Antibody Fv mutants against a PIN domain protein

An arginine on a short strand, flanked by isoleucines and just past a helix ending in serines, was the most distinctive residue of this site. The target was a PIN domain-containing protein from Candidatus Roizmanbacteria, and the binder was an antibody Fv. All structures and outcomes here were model predictions, and none was tested in the lab.

Target: MVILVDTNILIDYFRQKDKRLTVFNKTFNGNSNRSAAICLTTVSELWSGNSMEDKNNRALTEQFLSSIRIVKNNIETAKITGELMREKKDGISFQDAEIAACALYHKLPLLTLNQKDFRKIKGIKLLPI

Starting Fv: VH: QVQLQESGAELVRPGASVKLSCKASGYKFTGLDINWVKQRPGQGLEWIGNIDAEDGSTNYNQKFKDKATLTVDKSSNTAYIQLSSPTSEDSAVYYCTRSNTIHSYWGQGTTLTVSA VL: DIQLTQSPALMSASPGEKVTMTCSASSSLDDVYWYQQKPRSSPKPWIYLTSNLASGVPARFSGSGSGTSYSLTISSMEAEDAATYYCQQEDSTPYTFGGGTKLELK

Computed backbone of the complex, before any changes:
Amino acid sequence: MVILVDTNILIDYFRQKDKRLTVFNKTFNGNSNRSAAICLTTVSELWSGNSMEDKNNRALTEQFLSSIRIVKNNIETAKITGELMREKKDGISFQDAEIAACALYHKLPLLTLNQKDFRKIKGIKLLPI
Amino acid sequence: QVQLQESGAELVRPGASVKLSCKASGYKFTGLDINWVKQRPGQGLEWIGNIDAEDGSTNYNQKFKDKATLTVDKSSNTAYIQLSSPTSEDSAVYYCTRSNTIHSYWGQGTTLTVSA
Amino acid sequence: DIQLTQSPALMSASPGEKVTMTCSASSSLDDVYWYQQKPRSSPKPWIYLTSNLASGVPARFSGSGSGTSYSLTISSMEAEDAATYYCQQEDSTPYTFGGGTKLELK
């Protein structure tokens, strides 16, 4: 089962000293029946963080990105993003709308720390945490 | 580091089935698909197919559907290609590859020679 | 199946010359990938998602294009750039490669 991972799941994973406590690790570690995916929006969000000014953090993040499934944003996900933003559901950010559009288009369940905001999106499948 | 280590060169007689291997390391093997690519001497690249390392499901190029069988062994992080009834047309370098849209890794290639 | 046609099949360039080679698709693509291959070596990832340089690729390389027309450009030829370049699509199965452009040092 391929699961689309929201950026905040990865930020939590990178920030915690004990990786065993992270939602990412609890979801995927030791579970050969689950594989993580991200969309290109998450790559952009990771690179926009101030921690990327440090070359060691860039190297660690690049190593992580080299080993995870990445699904594409395209014209259809862009249209879905625009539709979600036009509906203005409780202040969902443009980045969250792009991630939701990816989940809908690629028909993937979404893993996120922001369950409340994404639950409101019609057709989205959330992985419980 | 991500690595794909392919098996050594093979010399086979026509009709003698052959199985080539690709051992993956440096990433979660079940998280990404393994692709196989054929290159005949002095010629370009042909995609044979891929395999989902998690559940073993396959996509084949129709040209190779009756020639190639792709399998995985999750316990050894190894992908396999088996070629049935080889002919001289199957003499080529066979690559395994793994891609995630922005990063691509290739094995060193396995040379198969099918002697007349 | 999406056919990729590379042009020219063979070209030469002197050190310092600008090099441009093309990849044409039989139907519209989101992106193409480029590979460099030298004799007796595996293909090396060179450009991904049309315009992004793979790790270790010199900045003199660039990729561009959209729809059915894509190109790889070397702003100033160097001897080490002599190789065969392949384009690839992964928009639909079967994945397909172009026939290659062999670039020789003049």

Numbering is sequential along each chain, and Fv residues are marked heavy or light. At the start, heavy D33 formed a salt bridge with that arginine, target R69, and heavy L32 packed against it. CDR-H3 hydrogen-bonded to the target backbone between L65 and I70, while light D91 paired with target K72.

1. The first mutant combined heavy Y27A, I102V and Y105R. Predicted call: weaker binding than the starting design. Heavy Y27 in CDR-H1 had rested on target S67, and in CDR-H3, heavy I102 had packed on target I70 while heavy Y105 grazed target S66. The mutant had no reliable docked structure. Shrinking side chains may have cost packing, but no single swap could be blamed.

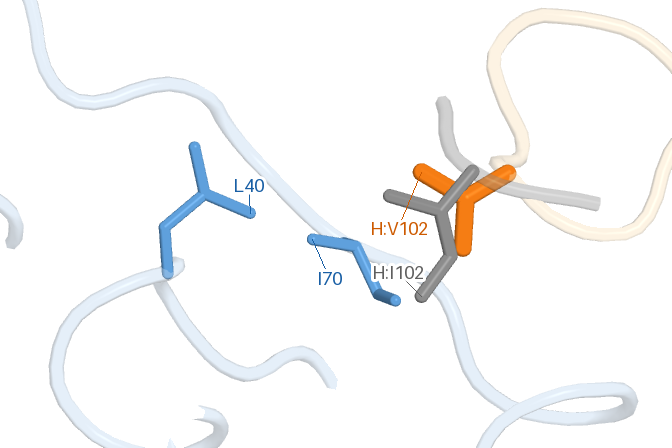
Heavy I102V near target L40 and I70, overlaid on the earlier design's pose, with the old side chain gray, the new one orange and target residues blue. In every panel, a dashed line is a polar contact in that particular model; only those that persist from model to model count as bonds in the text.

2. Heavy Y27S on its own was likely a setback. Serine replaced the ring that had leaned on target S67, and again the Fv could not be placed with confidence. Both small replacements at this position had now appeared in losing mutants, suggesting that the ring supported the starting interface or the shape of CDR-H1.

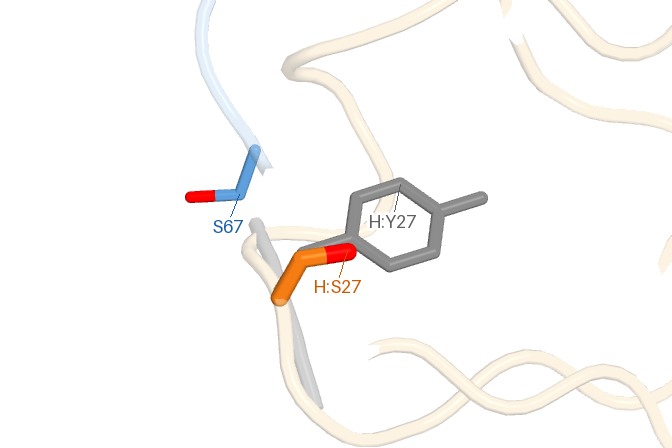
Heavy Y27S beside target S67.

3. With heavy G31N and D33G, both in CDR-H1, predicted binding was on par with the starting design. Heavy N31 kept the glycine's backbone hydrogen bond to target R69 and added one to the backbone of target S67. Heavy G33 gave up the salt bridge to R69. The gain may have offset the loss, or neither mattered much. Neither swap was kept.

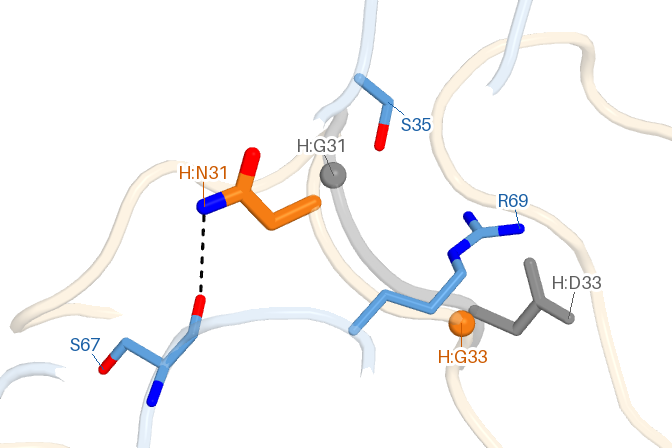
Heavy G31N and D33G with target S35, S67 and R69.

4. Next came heavy E54G and S57K with light E90L. Predicted call: much stronger binding, making this the best design so far. Heavy E54 in CDR-H2 had hydrogen-bonded to the backbone of target M1 and R34 and packed on target N33, whereas glycine only brushed target S32 and N33. The other swapped positions made no steady target contact before or after.

The surrounding contacts shifted, though. Heavy D52 gained a salt bridge to target R69, heavy D55 bonded to the target M1 backbone, and heavy T30 packed on target S32. Heavy Y27, heavy K28 and light L49 lost their contacts with target S67, R34 and L40, respectively. Removing the glutamate may have let CDR-H2 settle into a better position, but the swaps were never separated. All three were carried forward.

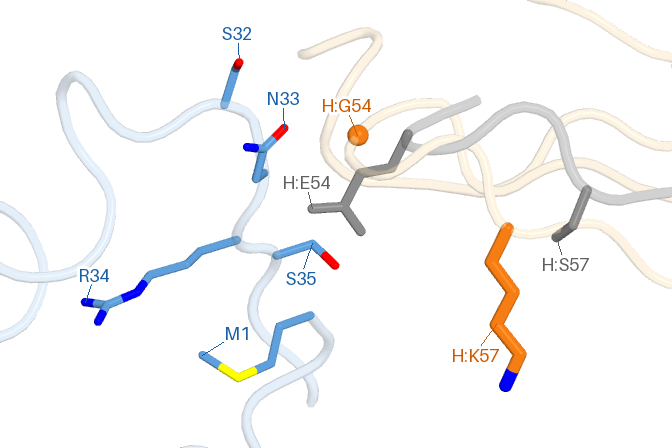
Heavy E54G and S57K with target M1, S32, N33, R34 and S35.

5. The combination of heavy T30I, heavy N100L and light Y33D was likely a major setback, and it gave no dependable pose. Heavy T30 had packed on target S32, and light Y33 had just reached target K72. Heavy N100 in CDR-H3 had hydrogen-bonded to the backbone of target L65 and I68, at the end of the helix. A leucine side chain cannot make such bonds, so N100L was a plausible but unproven culprit.

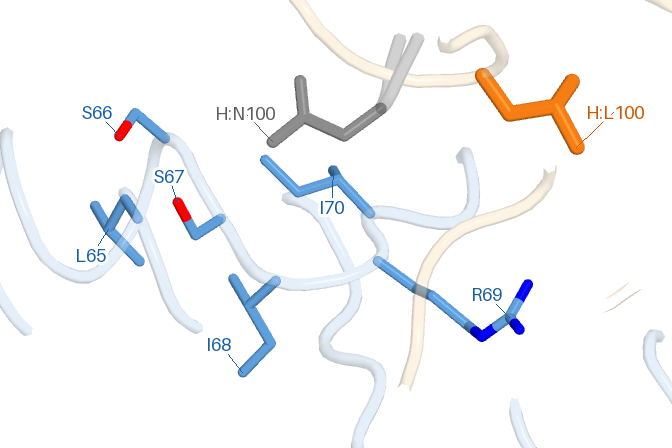
Heavy N100L overlaid on the earlier design's pose, with target L65 through I70.

6. After heavy L32F and I102L, modelled binding was far worse than that of the best design so far. Heavy L32 had sat against target S67 and R69, and heavy I102 against target I70. Both replacements were still hydrophobic, yet no convincing complex emerged. That suggested shape mattered at one or both positions.

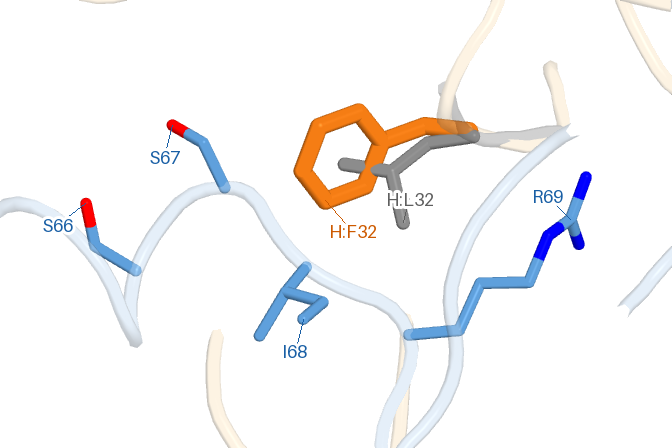
Heavy L32F overlaid on the earlier design's pose, with target S66, S67, I68 and R69.

7. Heavy S99D was a single swap in CDR-H3. Predicted call: stronger binding, so it joined the best design so far. Neither serine nor aspartate touched the target steadily, and the contacts did not explain the gain. The acid might have steadied the loop or complemented the positive charge of target R69 and K72 from a distance.

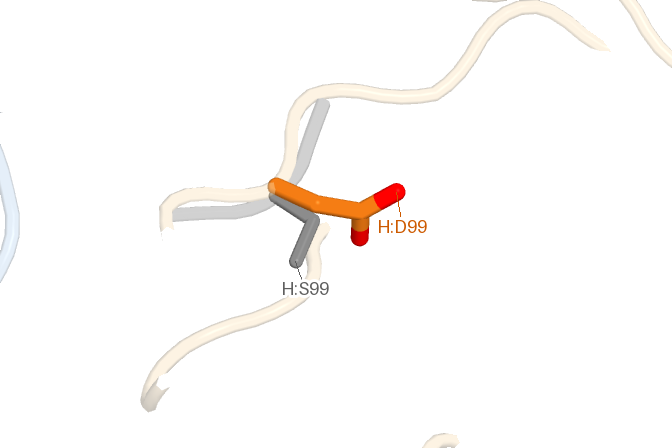
Heavy S99D, with no target residue close enough to be drawn.

8. Heavy G31N, D55Y and T101W together were likely a large step backward, leaving the binding mode unresolved. Heavy G31 had bonded through its backbone to target R69, and heavy D55 to the backbone of target M1. Heavy T101 had hydrogen-bonded to the target I70 backbone while packing on I70 and K72. G31N had been tolerated in mutant 3, in a different context, so the bulky aromatics were the more natural suspects.

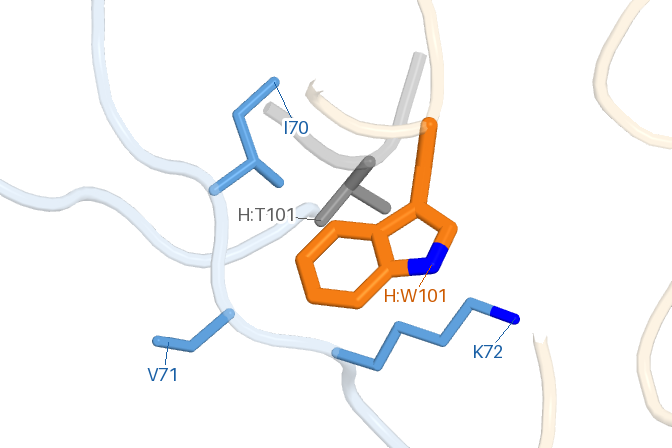
Heavy T101W with target I70, V71 and K72.

9. With heavy L32F alone, computed binding fell far below that of the best design so far. The ring kept the leucine's packing on target S67 and R69 and also reached target I68. Heavy K28, N100 and H103 picked up contacts, but heavy D55 lost target M1, and framework residue heavy K74 lost its hydrogen bond and packing with target S32. The larger side chain probably nudged the Fv out of its preferred fit. This swap could also have accounted for mutant 6 by itself.

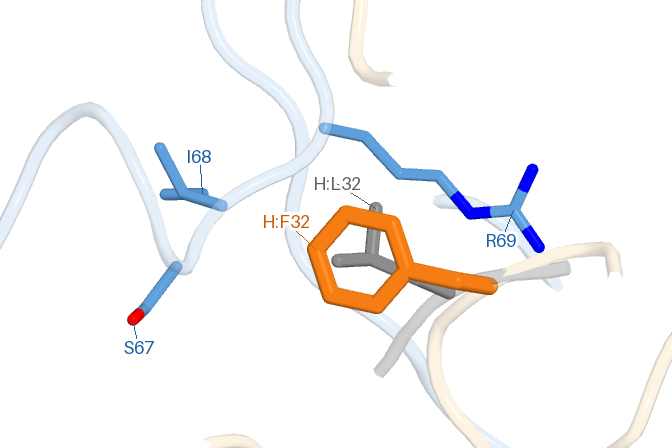
Heavy L32F with target S67, I68 and R69.

10. Heavy L32Q put a polar side chain in the same place. Predicted call: weaker binding. Glutamine traded the packing on target S67 and R69 for hydrogen bonds to the backbone of target S67 and I68. Polar groups must shed water to form such bonds, so the trade need not pay. Taken with L32F, this suggested a spot suited to a nonpolar side chain of leucine's size.

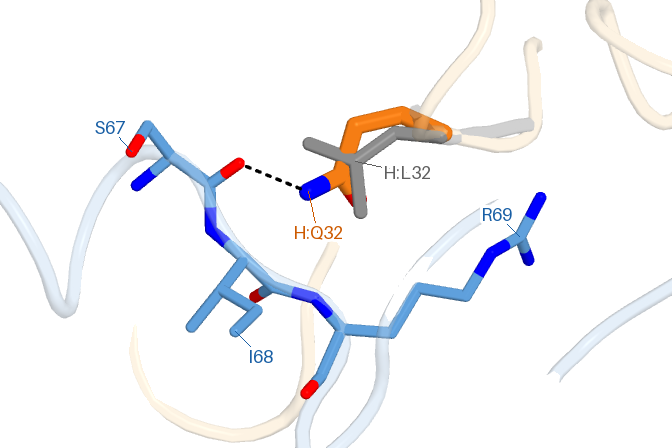
Heavy L32Q with target S67, I68 and R69.

11. Pairing heavy G31S with H103T was likely an improvement, and both swaps entered the best design so far. Heavy S31 lost the glycine's backbone bond to target R69 and only skimmed target S35, S67 and R69. In CDR-H3, heavy T103 kept the histidine's packing on target S66 and added a hydrogen bond to its backbone. Heavy R98 also gained a bond to target S67, and heavy D55 packed on target N33. Heavy T30 let go of target S32, and light D30 of target N74. Better hydrogen bonding at the helix end was a reasonable explanation, although neither swap was tried alone.

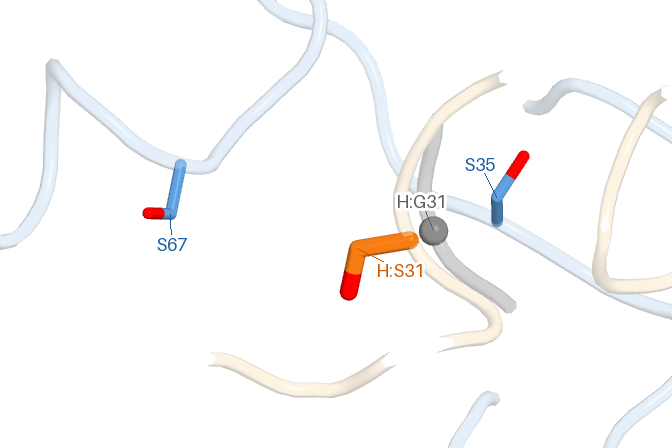
Heavy G31S with target S35 and S67.

12. Following heavy L32I and N100T, expected binding was much worse than that of the best design so far, with no trustworthy pose. Isoleucine branches closer to the backbone than leucine, which may have spoiled the fit against target S67 and R69. Threonine is polar but may not reach the target L65 and I68 backbone as asparagine had. Either swap could have been responsible.

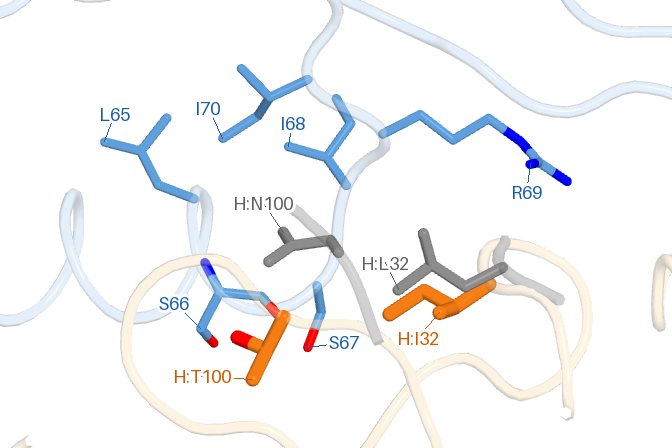
Heavy N100T and L32I overlaid on the earlier design's pose, with target L65 through I70.

13. Heavy I102S was tried by itself. Predicted call: far weaker binding. The isoleucine had packed on target L65 and I70, and with serine the model found no well-defined complex. A small polar side chain presumably left that hydrophobic patch uncovered. Valine and leucine had also appeared here in losing mutants, though only alongside other swaps.

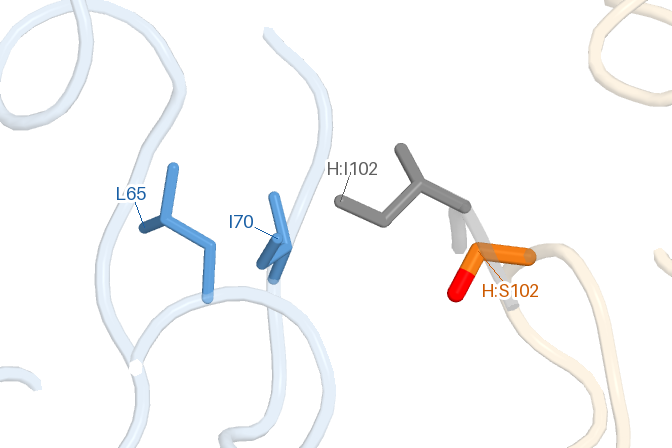
Heavy I102S overlaid on the earlier design's pose, with target L65 and I70.

14. Heavy D33L with T101V was likely a severe setback. Heavy L33 made only glancing contact with target R69, where the aspartate had formed a salt bridge. Heavy V101 still packed on target I70 and K72 but lacked the hydroxyl, and the bond to the I70 backbone disappeared. Heavy S31 gained a backbone bond to target S35, while heavy D55 lost target M1 and N33, and heavy K74 lost its bond to N33. Since D33G had been tolerated in mutant 3, the missing salt bridge may not have been the whole story.

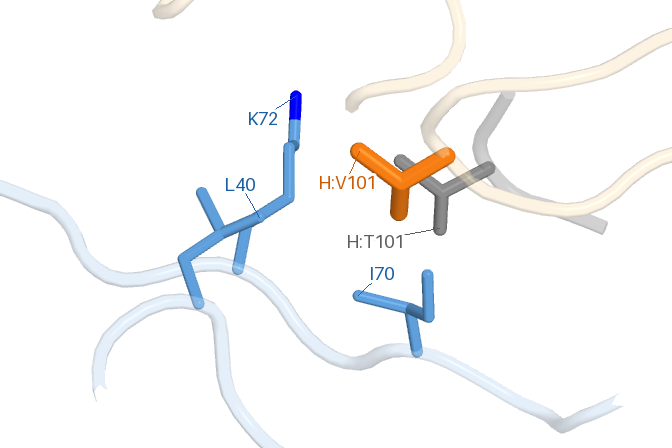
Heavy T101V with target L40, I70 and K72.

Mutant 11 was the best overall, carrying heavy G31S, E54G, S57K, S99D and H103T plus light E90L. It had a confidently modelled interface and was predicted to bind far better than the starting Fv.

Final Fv: VH: QVQLQESGAELVRPGASVKLSCKASGYKFTSLDINWVKQRPGQGLEWIGNIDAGDGKTNYNQKFKDKATLTVDKSSNTAYIQLSSPTSEDSAVYYCTRDNTITSYWGQGTTLTVSA VL: DIQLTQSPALMSASPGEKVTMTCSASSSLDDVYWYQQKPRSSPKPWIYLTSNLASGVPARFSGSGSGTSYSLTISSMEAEDAATYYCQQLDSTPYTFGGGTKLELK

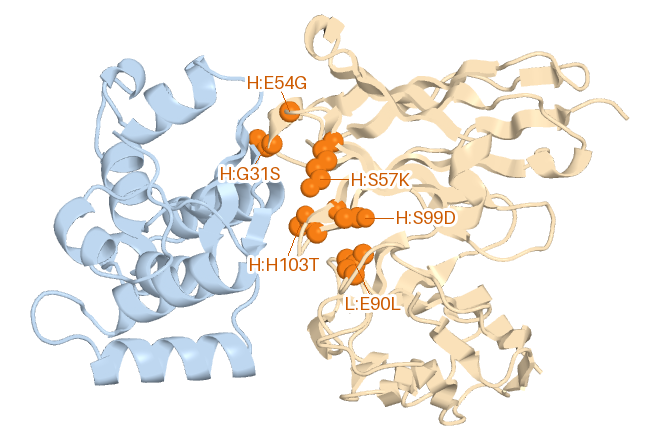
The whole final complex, with the target pale blue, the binder pale orange and side chains that differ from the start shown as orange spheres.

For this target, the predictions favored a CDR-H3 that satisfied the exposed backbone from L65 to I70, using heavy R98, the amide of N100 and the hydroxyls of T101 and T103. They also favored closely fitting aliphatic side chains, with heavy I102 on target L65 and I70, and heavy L32 on target S67 and R69. Acids met the basic residues: heavy D33 and D52 at target R69, and light D31 and D91 at target K72. At the edge, heavy K28, D55 and K74 made polar contacts with target N29, M1, S32 and N33, and an acid helped at heavy position 99 without steady contact.

The clearest things to avoid were an aromatic or polar replacement for heavy L32, a small polar one for heavy I102 and, in the starting interface, shrinking heavy Y27. Replacing heavy N100 or T101 also looked risky, although that evidence came only from combined swaps.